# Shaping a helical minibinder for a DUF6673 domain-containing protein

The site on this target, a DUF6673 domain-containing protein, mixes hydrophobic side chains on helices with amides, hydroxyls, charges and a stretch of loop. A binder has to cover the greasy parts without burying polar groups that lack a partner. The starting design is a 65-residue minibinder that meets this surface with two helices.

Target sequence: MSKVTINGVELELNLLDADVVEKFEELNQEIIKKIQDPKAYEGLSNADGMRYQCTCVNEYFDGLFGLGTASKVFPPNNDLGVRMEGFAQVSVLSGEAKSFMDNLTDKYGVGRVQNRQQRRFDEKKAGKNKRKNRNNFTAVNNG

Starting binder sequence: MSEPDRQVRAARVARRATRPLVRELRRAARGGGEDARERVAQLTLQITIASLIAWYRAVFLGEDQ

Modelled complex:
Amino acid sequence: MSKVTINGVELELNLLDADVVEKFEELNQEIIKKIQDPKAYEGLSNADGMRYQCTCVNEYFDGLFGLGTASKVFPPNNDLGVRMEGFAQVSVLSGEAKSFMDNLTDKYGVGRVQNRQQRRFDEKKAGKNKRKNRNNFTAVNNG
Amino acid sequence: MSEPDRQVRAARVARRATRPLVRELRRAARGGGEDARERVAQLTLQITIASLIAWYRAVFLGEDQ
């Protein structure tokens, strides 16, 4: 589980949860599309352009971490710099899933996998290893 | 140049400025290694930040040509 503190607010992003991963990937693509779409900027003043980008960042945080997150993390203003810095810190959260998997491997997975692989490796050493594994379980014909 | 015209131009500048990162993102997505998801996420975040910076520079700092 990844944690980051942004402007004194602790946020978590659990990239071991498939629903969280799906949302994270959707939001990452969505914010790029929104901030780069020239049509979104038609008719805007310079200040309105900044407000639009602040809104995009606010919506990203609320979508990723839950409603009301942006208002906790960012001041009640349209400071784009604060939002750019906050957004940049999300990248710290994305590396923690790999660390979790490495820890499980060190504790539990490598030893058990090695024991099974050692037996199969020994079997291959003792005989020919051109086996085709064709065990297919066919669906049972039950209504 | 009016502010609204500058806004549309700045969005195009930001999109152009991030094209090399988008190409790297496509390459990373095809790689499929253990680190592929982490690299894709990192590149996506980098594209977003680079886009915000390039937009601001184009609007306010005279870097839009």

All structures and binding outcomes here are computed predictions, and none has been measured. Each round mutates the parent sequence, meaning the best design so far. Residues belong to the binder unless marked as the target's.

## 1. Ala11Gly and Leu52Ala

Incorporating Ala11Gly and Leu52Ala is predicted to reduce affinity sharply. In the parent sequence, Ala11 on helix 1 rests against target Pro38 and Tyr41, while Leu52 on helix 2 meets target Ile35, Gln53 and Met84. The variant has no reliable bound structure. Both mutations remove nonpolar surface, and glycine may also loosen the helix, so either could be responsible.

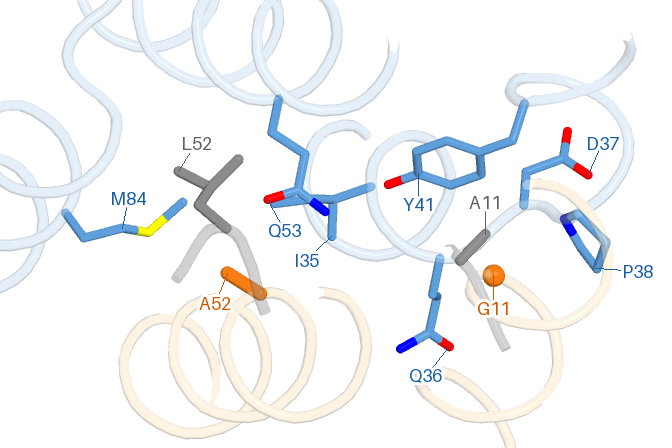
Leu52Ala and Ala11Gly, with old side chains in gray, new ones in orange and target residues, including Ile35, Pro38, Tyr41 and Met84, in blue. In every panel, a dashed line is a polar contact in that particular model; some don't hold up in repeat predictions, and the text doesn't count them.

## 2. Glu38Ser and Ala41Gly

In simulations of the complex, the Glu38Ser and Ala41Gly variant is predicted to bind less favorably than the parent sequence. Before and after, these helix 2 positions only graze the target around its Ser94. The contacts do not explain the loss, though serine and glycine are both poorer helix formers than the residues they replace.

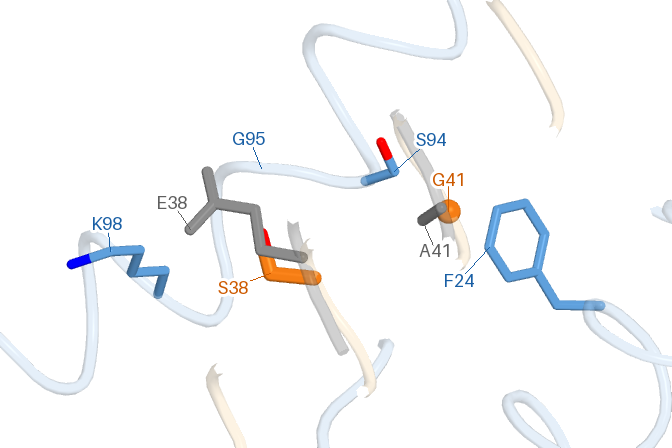
Glu38Ser and Ala41Gly near target Phe24, Ser94, Gly95 and Lys98.

## 3. Gln7Trp, Ala11Arg, Ala41Phe and Ile53Val

When Gln7Trp, Ala11Arg, Ala41Phe and Ile53Val are modeled, the complex is strongly destabilized, and the binder cannot be placed with confidence. The original Gln7 hydrogen-bonds to target Asn46, and Ile53 touches target Met84. Three of the mutations add considerable bulk, so crowding is plausible, but no single cause is isolated.

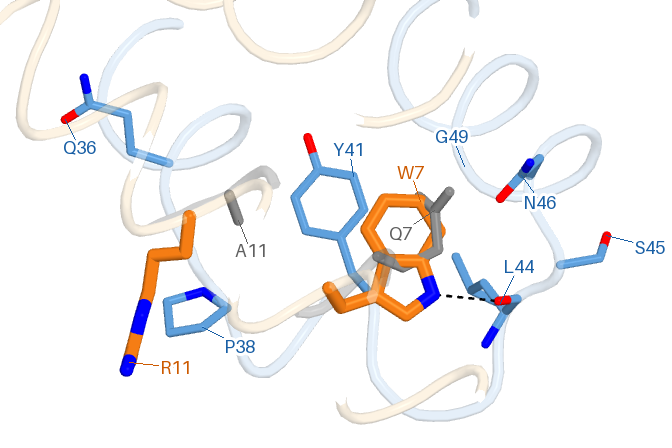
Gln7Trp and Ala11Arg beside target Pro38, Tyr41 and Asn46.

## 4. Ala11Phe and Trp55Tyr

Incorporating Ala11Phe and Trp55Tyr is expected to weaken binding greatly. Trp55 of helix 2 normally spans target Tyr41, Gly49, Met50 and Gln53, sharing that tyrosine with Ala11. No dependable complex emerges. The smaller ring at 55 may cover this patch poorly, or phenylalanine may not fit at 11.

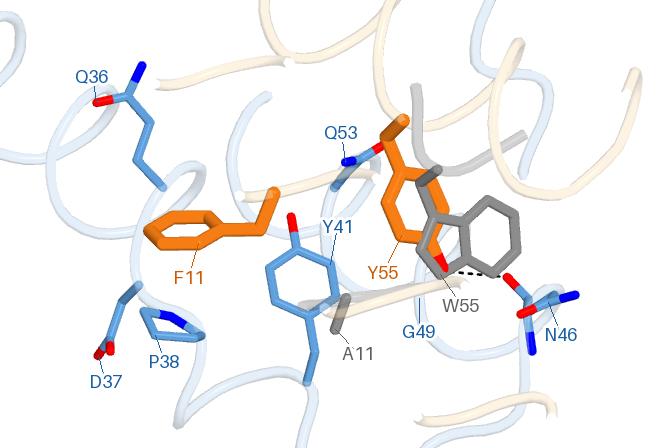
Trp55Tyr and Ala11Phe with target Pro38, Tyr41, Gly49 and Gln53.

## 5. Arg15Ala

In simulations, the Arg15Ala variant has less favorable computed binding than the parent sequence. Arg15 on helix 1 lies across target Gln36 and Pro38, whereas alanine reaches only the glutamine. The long side chain probably provides useful cover for the proline, and new helix 2 contacts with target Val21, Ile35 and Met84 do not compensate.

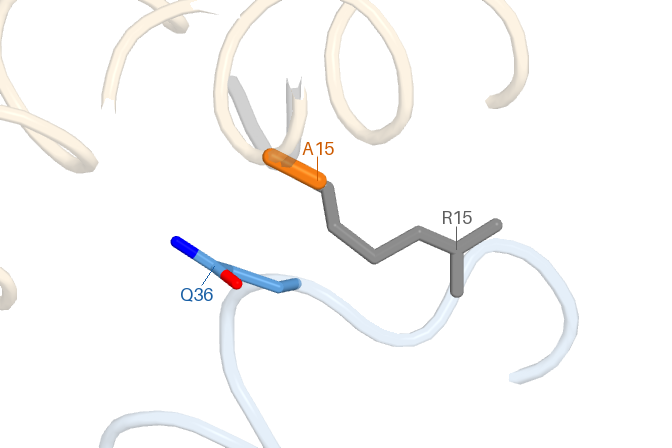
Arg15Ala beside target Gln36, with the old binder overlaid on the new pose.

## 6. Leu25Ala

When Leu25Ala is modeled, the complex is stabilized, and this variant becomes the parent sequence. Neither residue at this helix 1 position makes lasting contact with the target. Elsewhere, Glu38 settles against target Gly95, so the benefit may be indirect, perhaps from a change in how the helices sit.

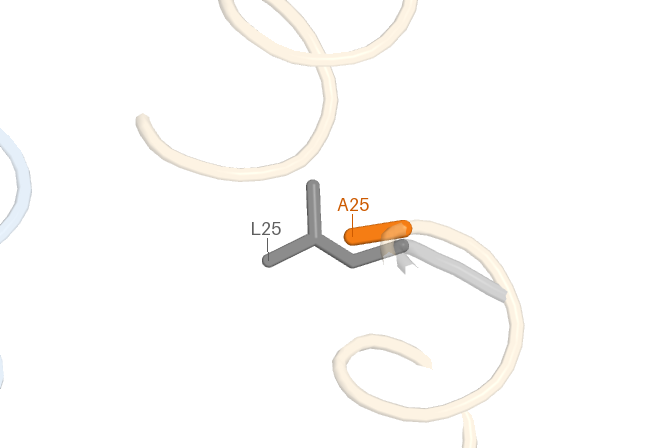
Leu25Ala, with no target residue near enough to draw.

## 7. Ile49Leu

Incorporating Ile49Leu is predicted to leave affinity about the same. This helix 2 side chain stays against target Ala88 and trades target Phe87 for Met84. Meanwhile, Ile53 loses target Met84 and Glu38 loses target Lys98. The hydrophobic patch appears to accept either isomer, and isoleucine is retained.

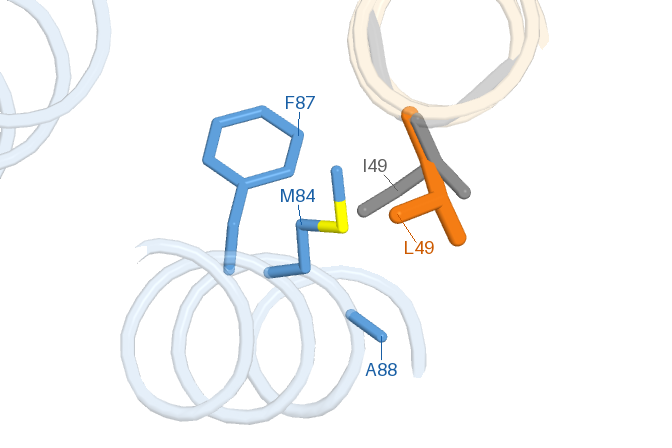
Ile49Leu among target Met84, Phe87 and Ala88.

## 8. Arg6His, Val8Thr, Ala11Ser and Phe60Asp

In simulations, the variant with Arg6His, Val8Thr, Ala11Ser and Phe60Asp is predicted to bind far less favorably and finds no convincing placement. In the parent sequence, Arg6 only skims target Asn46, Val8 touches target Glu42, and Phe60 covers target Asn46 and Met50. Three nonpolar contact residues become polar or charged, which probably makes them costlier to bury.

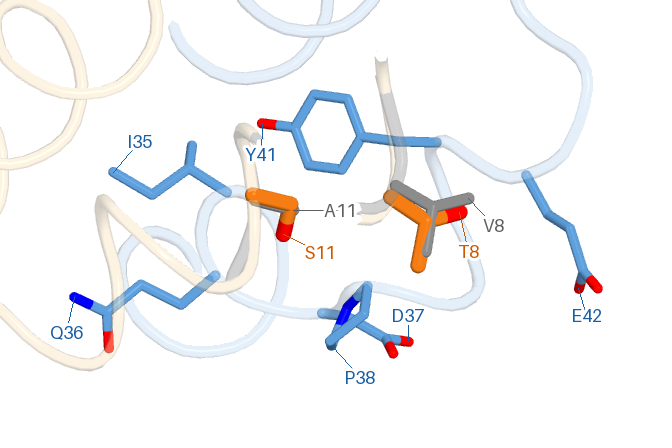
Ala11Ser and Val8Thr near target Pro38, Tyr41 and Glu42.

## 9. Ala11Leu and Phe60Asn

When Ala11Leu and Phe60Asn are modeled, the complex is greatly destabilized. Leu11 adds contacts with target Gln36 and Asp37, but Asn60 scarcely reaches target Asn46 and Met50. Although Tyr56 picks up that methionine, Glu3 lets go of target Ser45 and Asn46, losing a hydrogen bond. Leucine may wedge helix 1 away, or the missing ring may loosen this end of the interface.

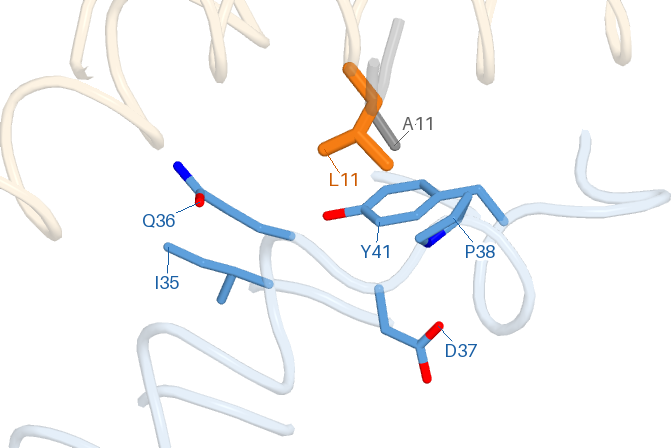
Ala11Leu against target Gln36, Asp37, Pro38 and Tyr41.

## 10. Thr44Val

Incorporating Thr44Val is predicted to reduce affinity greatly. Both residues sit on helix 2 against target Asn28 and Ile32, but valine replaces a hydroxyl with a methyl. Leu45 gains target Phe24 and Asn28, while Glu38 leaves target Gly95 and Gln42 loses its hydrogen bond to the backbone of target Ser91. A polar group at 44 may help keep the helix seated.

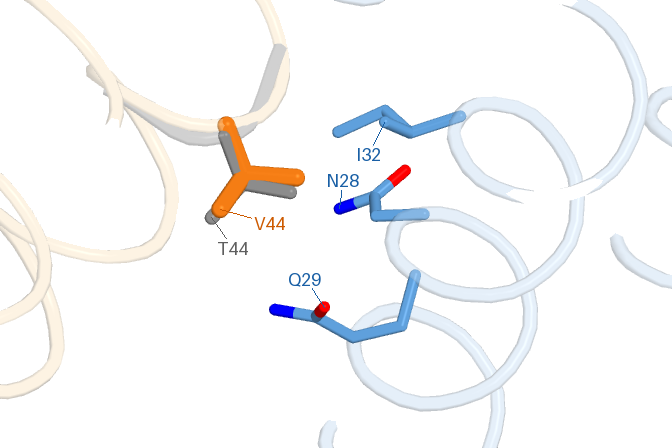
Thr44Val near target Asn28, Gln29 and Ile32, with the old binder overlaid on the new pose.

## 11. Arg6Ser, Gln7His, Arg15Tyr and Leu45Trp

In simulations, the variant with Arg6Ser, Gln7His, Arg15Tyr and Leu45Trp shows much less favorable predicted binding, with no trustworthy bound arrangement. The original Leu45 nestles among target Phe87, Val90 and Ser91, where tryptophan may be too large. Replacing Arg15 could also contribute, given round 5.

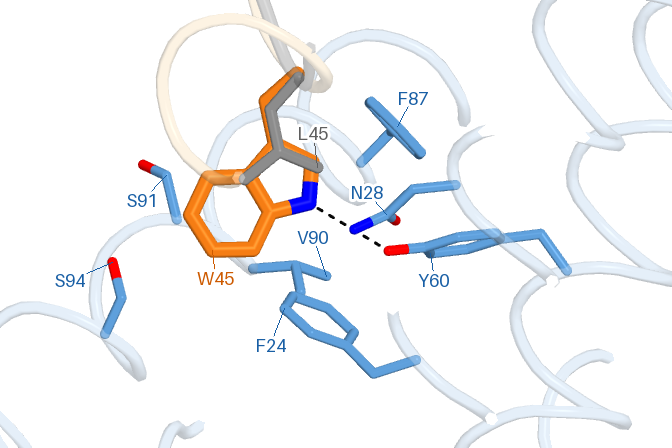
Leu45Trp among target Phe24, Phe87, Val90 and Ser91.

## 12. Thr44Glu and Leu45Phe

When Thr44Glu and Leu45Phe are modeled, the complex is stabilized, and both enter the parent sequence. Phe45 keeps leucine's contacts and adds target Phe24, plausibly forming an aromatic cluster with it and target Phe87. Glu44 still meets target Asn28 and Ile32 and, unlike valine, is polar. Elsewhere, Thr48 gains target Ile35 and Ile53 loses target Met84. Neither mutation can be credited alone.

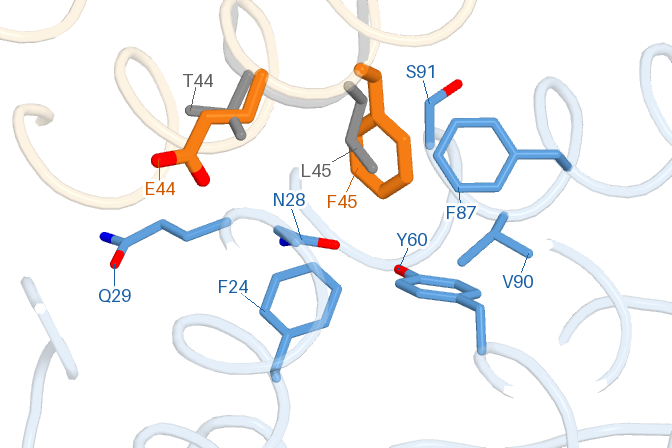
Leu45Phe and Thr44Glu with target Phe24, Asn28, Phe87 and Val90.

## 13. Glu34Gln and Val59Phe

Incorporating Glu34Gln and Val59Phe is expected to lower affinity sharply. Position 34 stays clear of the target, and Phe59, at the other end of helix 2, touches target Asn46 as valine does. However, Glu3 loses target Ser45 and its hydrogen bond to target Asn46, and Gln7 loses target Leu44. The larger ring may push helix 1 off this loop.

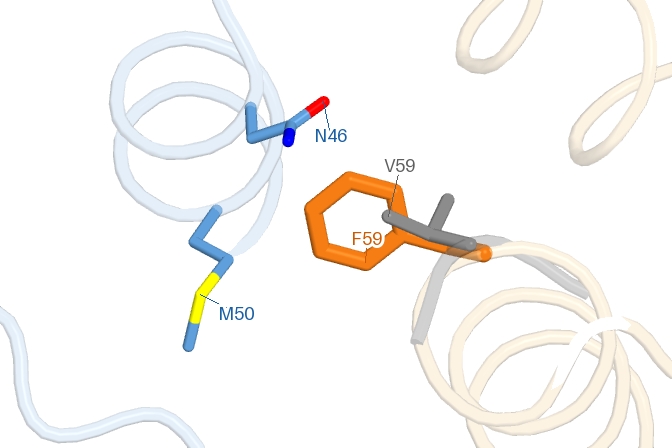
Val59Phe beside target Asn46 and Met50.

## 14. Leu52Met

In simulations, the Leu52Met variant is predicted to bind about as favorably as the parent sequence, which stays unchanged. The longer, flexible methionine keeps target Ile35, Gln53 and Met84 and also reaches target Leu80. Thr48 and Ser51 both lose target Ile35, which may cancel the gain.

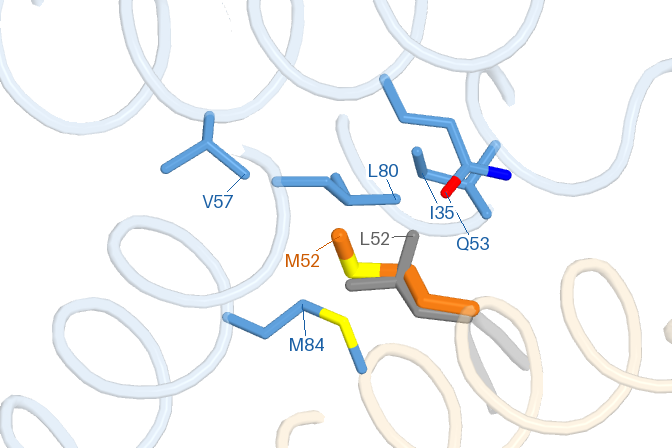
Leu52Met among target Ile35, Gln53, Leu80 and Met84.

## 15. Gln7Ala and Val8Ile

When Gln7Ala and Val8Ile are modeled, the stability of the complex is essentially unaffected, and neither is kept. Ala7 retains only target Tyr41, giving up the hydrogen bond to target Asn46, while Ile8 spreads from target Glu42 onto Pro38 and Tyr41. Added hydrophobic contact may offset the polar loss.

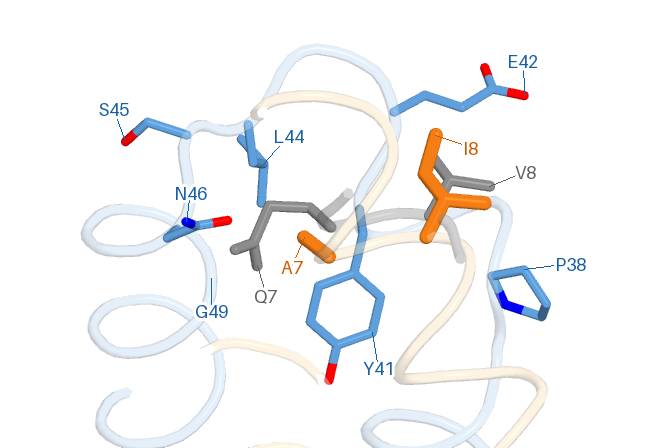
Gln7Ala and Val8Ile near target Pro38, Tyr41, Glu42 and Asn46.

## 16. Glu3Asn, Val8Ala, Glu34Phe and Glu38His

Incorporating Glu3Asn, Val8Ala, Glu34Phe and Glu38His is predicted to make little difference to affinity, so the parent sequence stands. On helix 2, Phe34 reaches target Ala97, Lys98 and Met101, and His38 hydrogen-bonds to target Ser94. On helix 1, Asn3 releases target Ser45 and Asn46, and position 8 shifts from target Glu42 to Pro38. Gains at one end seem to balance losses at the other.

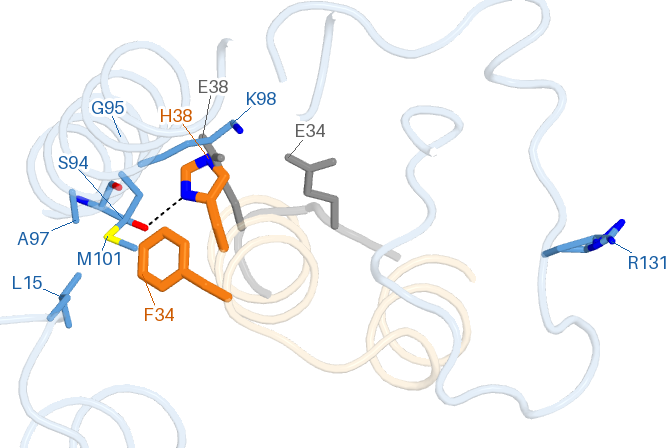
Glu38His and Glu34Phe by target Ser94, Ala97, Lys98 and Met101.

## 17. Arg9Leu, Glu34Leu, Leu52Met and Phe60Tyr

In simulations, the variant with Arg9Leu, Glu34Leu, Leu52Met and Phe60Tyr is predicted to bind more favorably, and all four are carried forward. Leu34 makes a new hydrophobic contact with target Met101, and Met52 again reaches target Leu80. Tyr60 keeps a ring against target Asn46 and Met50, while Leu9 has no steady target partner. Since Leu52Met alone is neutral, the gain probably comes from the others or from the combination.

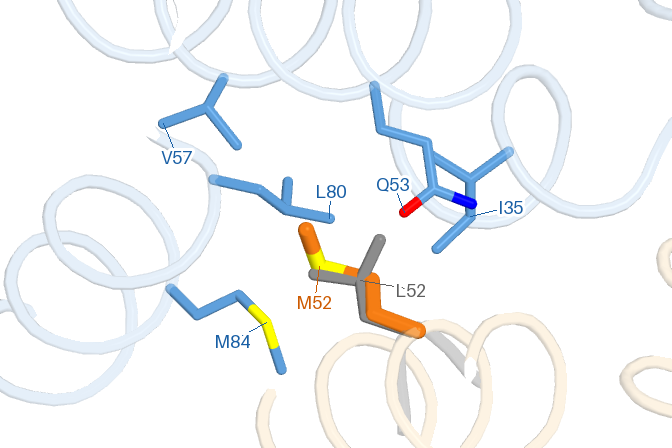
Leu52Met with target Ile35, Gln53, Val57, Leu80 and Met84.

## 18. Ser51Lys

When Ser51Lys is modeled, the complex is severely destabilized. Lysine preserves this helix 2 position's hydrogen bond to target Gln36 and adds contacts with target Ile32 and Ile35, but Thr18 loses its own bond to that glutamine. The small serine apparently leaves room for both binder helices to engage the same amide.

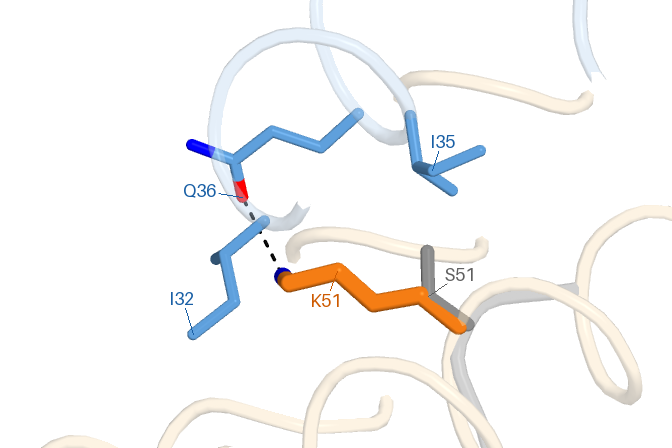
Ser51Lys beside target Ile32, Ile35 and Gln36.

## 19. Val8Arg, Arg15Ala, Gln42Glu and Phe45His

Incorporating Val8Arg, Arg15Ala, Gln42Glu and Phe45His is predicted to reduce affinity. Arg8 still touches target Glu42, but Ala15 again misses target Pro38, and the binder's Glu42 lacks glutamine's hydrogen bonds to target Ser91 and Ser94. A carboxylate cannot donate hydrogen bonds as an amide can. His45 bonds to target Asn28 and Tyr60 but gives up target Phe24. Any of these losses could contribute.

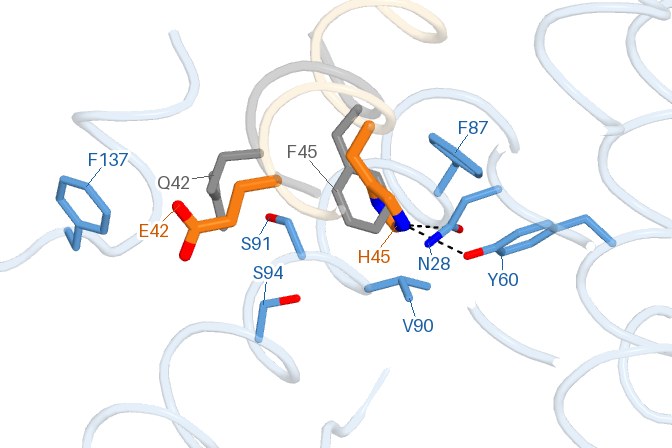
Phe45His and Gln42Glu near target Asn28, Tyr60, Ser91 and Ser94.

## The resulting design

The best design is that of round 17, which carries Arg9Leu, Leu25Ala, Glu34Leu, Thr44Glu, Leu45Phe, Leu52Met and Phe60Tyr. It is predicted to bind far better than the start, with a confidently modeled interface.

Final binder sequence: MSEPDRQVLAARVARRATRPLVREARRAARGGGLDARERVAQLEFQITIASMIAWYRAVYLGEDQ

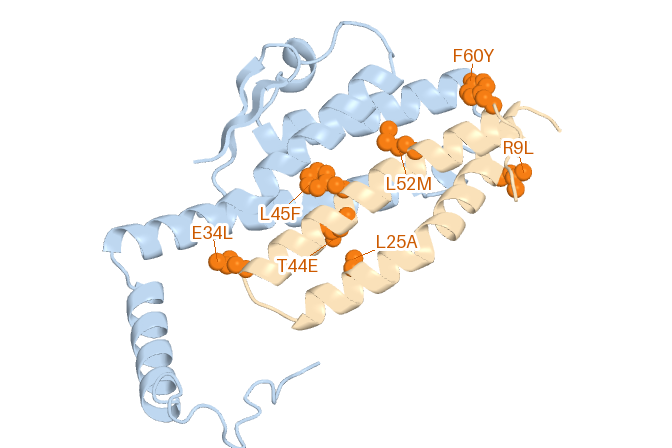
The whole final complex, with the target in pale blue, the binder in pale orange and side chains that differ from the start as orange spheres.

## What this target wants from a binder

The predictions favor a largely hydrophobic face on helix 2: phenylalanine at 45 against target Phe24 and Phe87, isoleucine or leucine at 49, and leucine or methionine at 52 against target Met84. Trp55 and an aromatic ring at 60 cover target Met50, and a hydrophobic residue at 34 extends the interface to target Met101. On helix 1, they favor alanine at 11 and the long Arg15 beside target Pro38.

They also favor well-placed polar groups: Thr18 and a small Ser51 sharing target Gln36, Gln42 bonding to target Ser91 and Ser94, and a polar residue at 44. Glu3 and Gln7 engage target Asn46, but each appears replaceable when contacts are gained elsewhere.

Single mutations argue against valine at 44, lysine at 51 and alanine at 15. Combined mutations argue, less directly, against replacing Ala11, adding bulk at 59, placing small polar residues at 60 or putting glycine in the helices. Extra contacts are not predicted to help when they cost neighboring hydrogen bonds.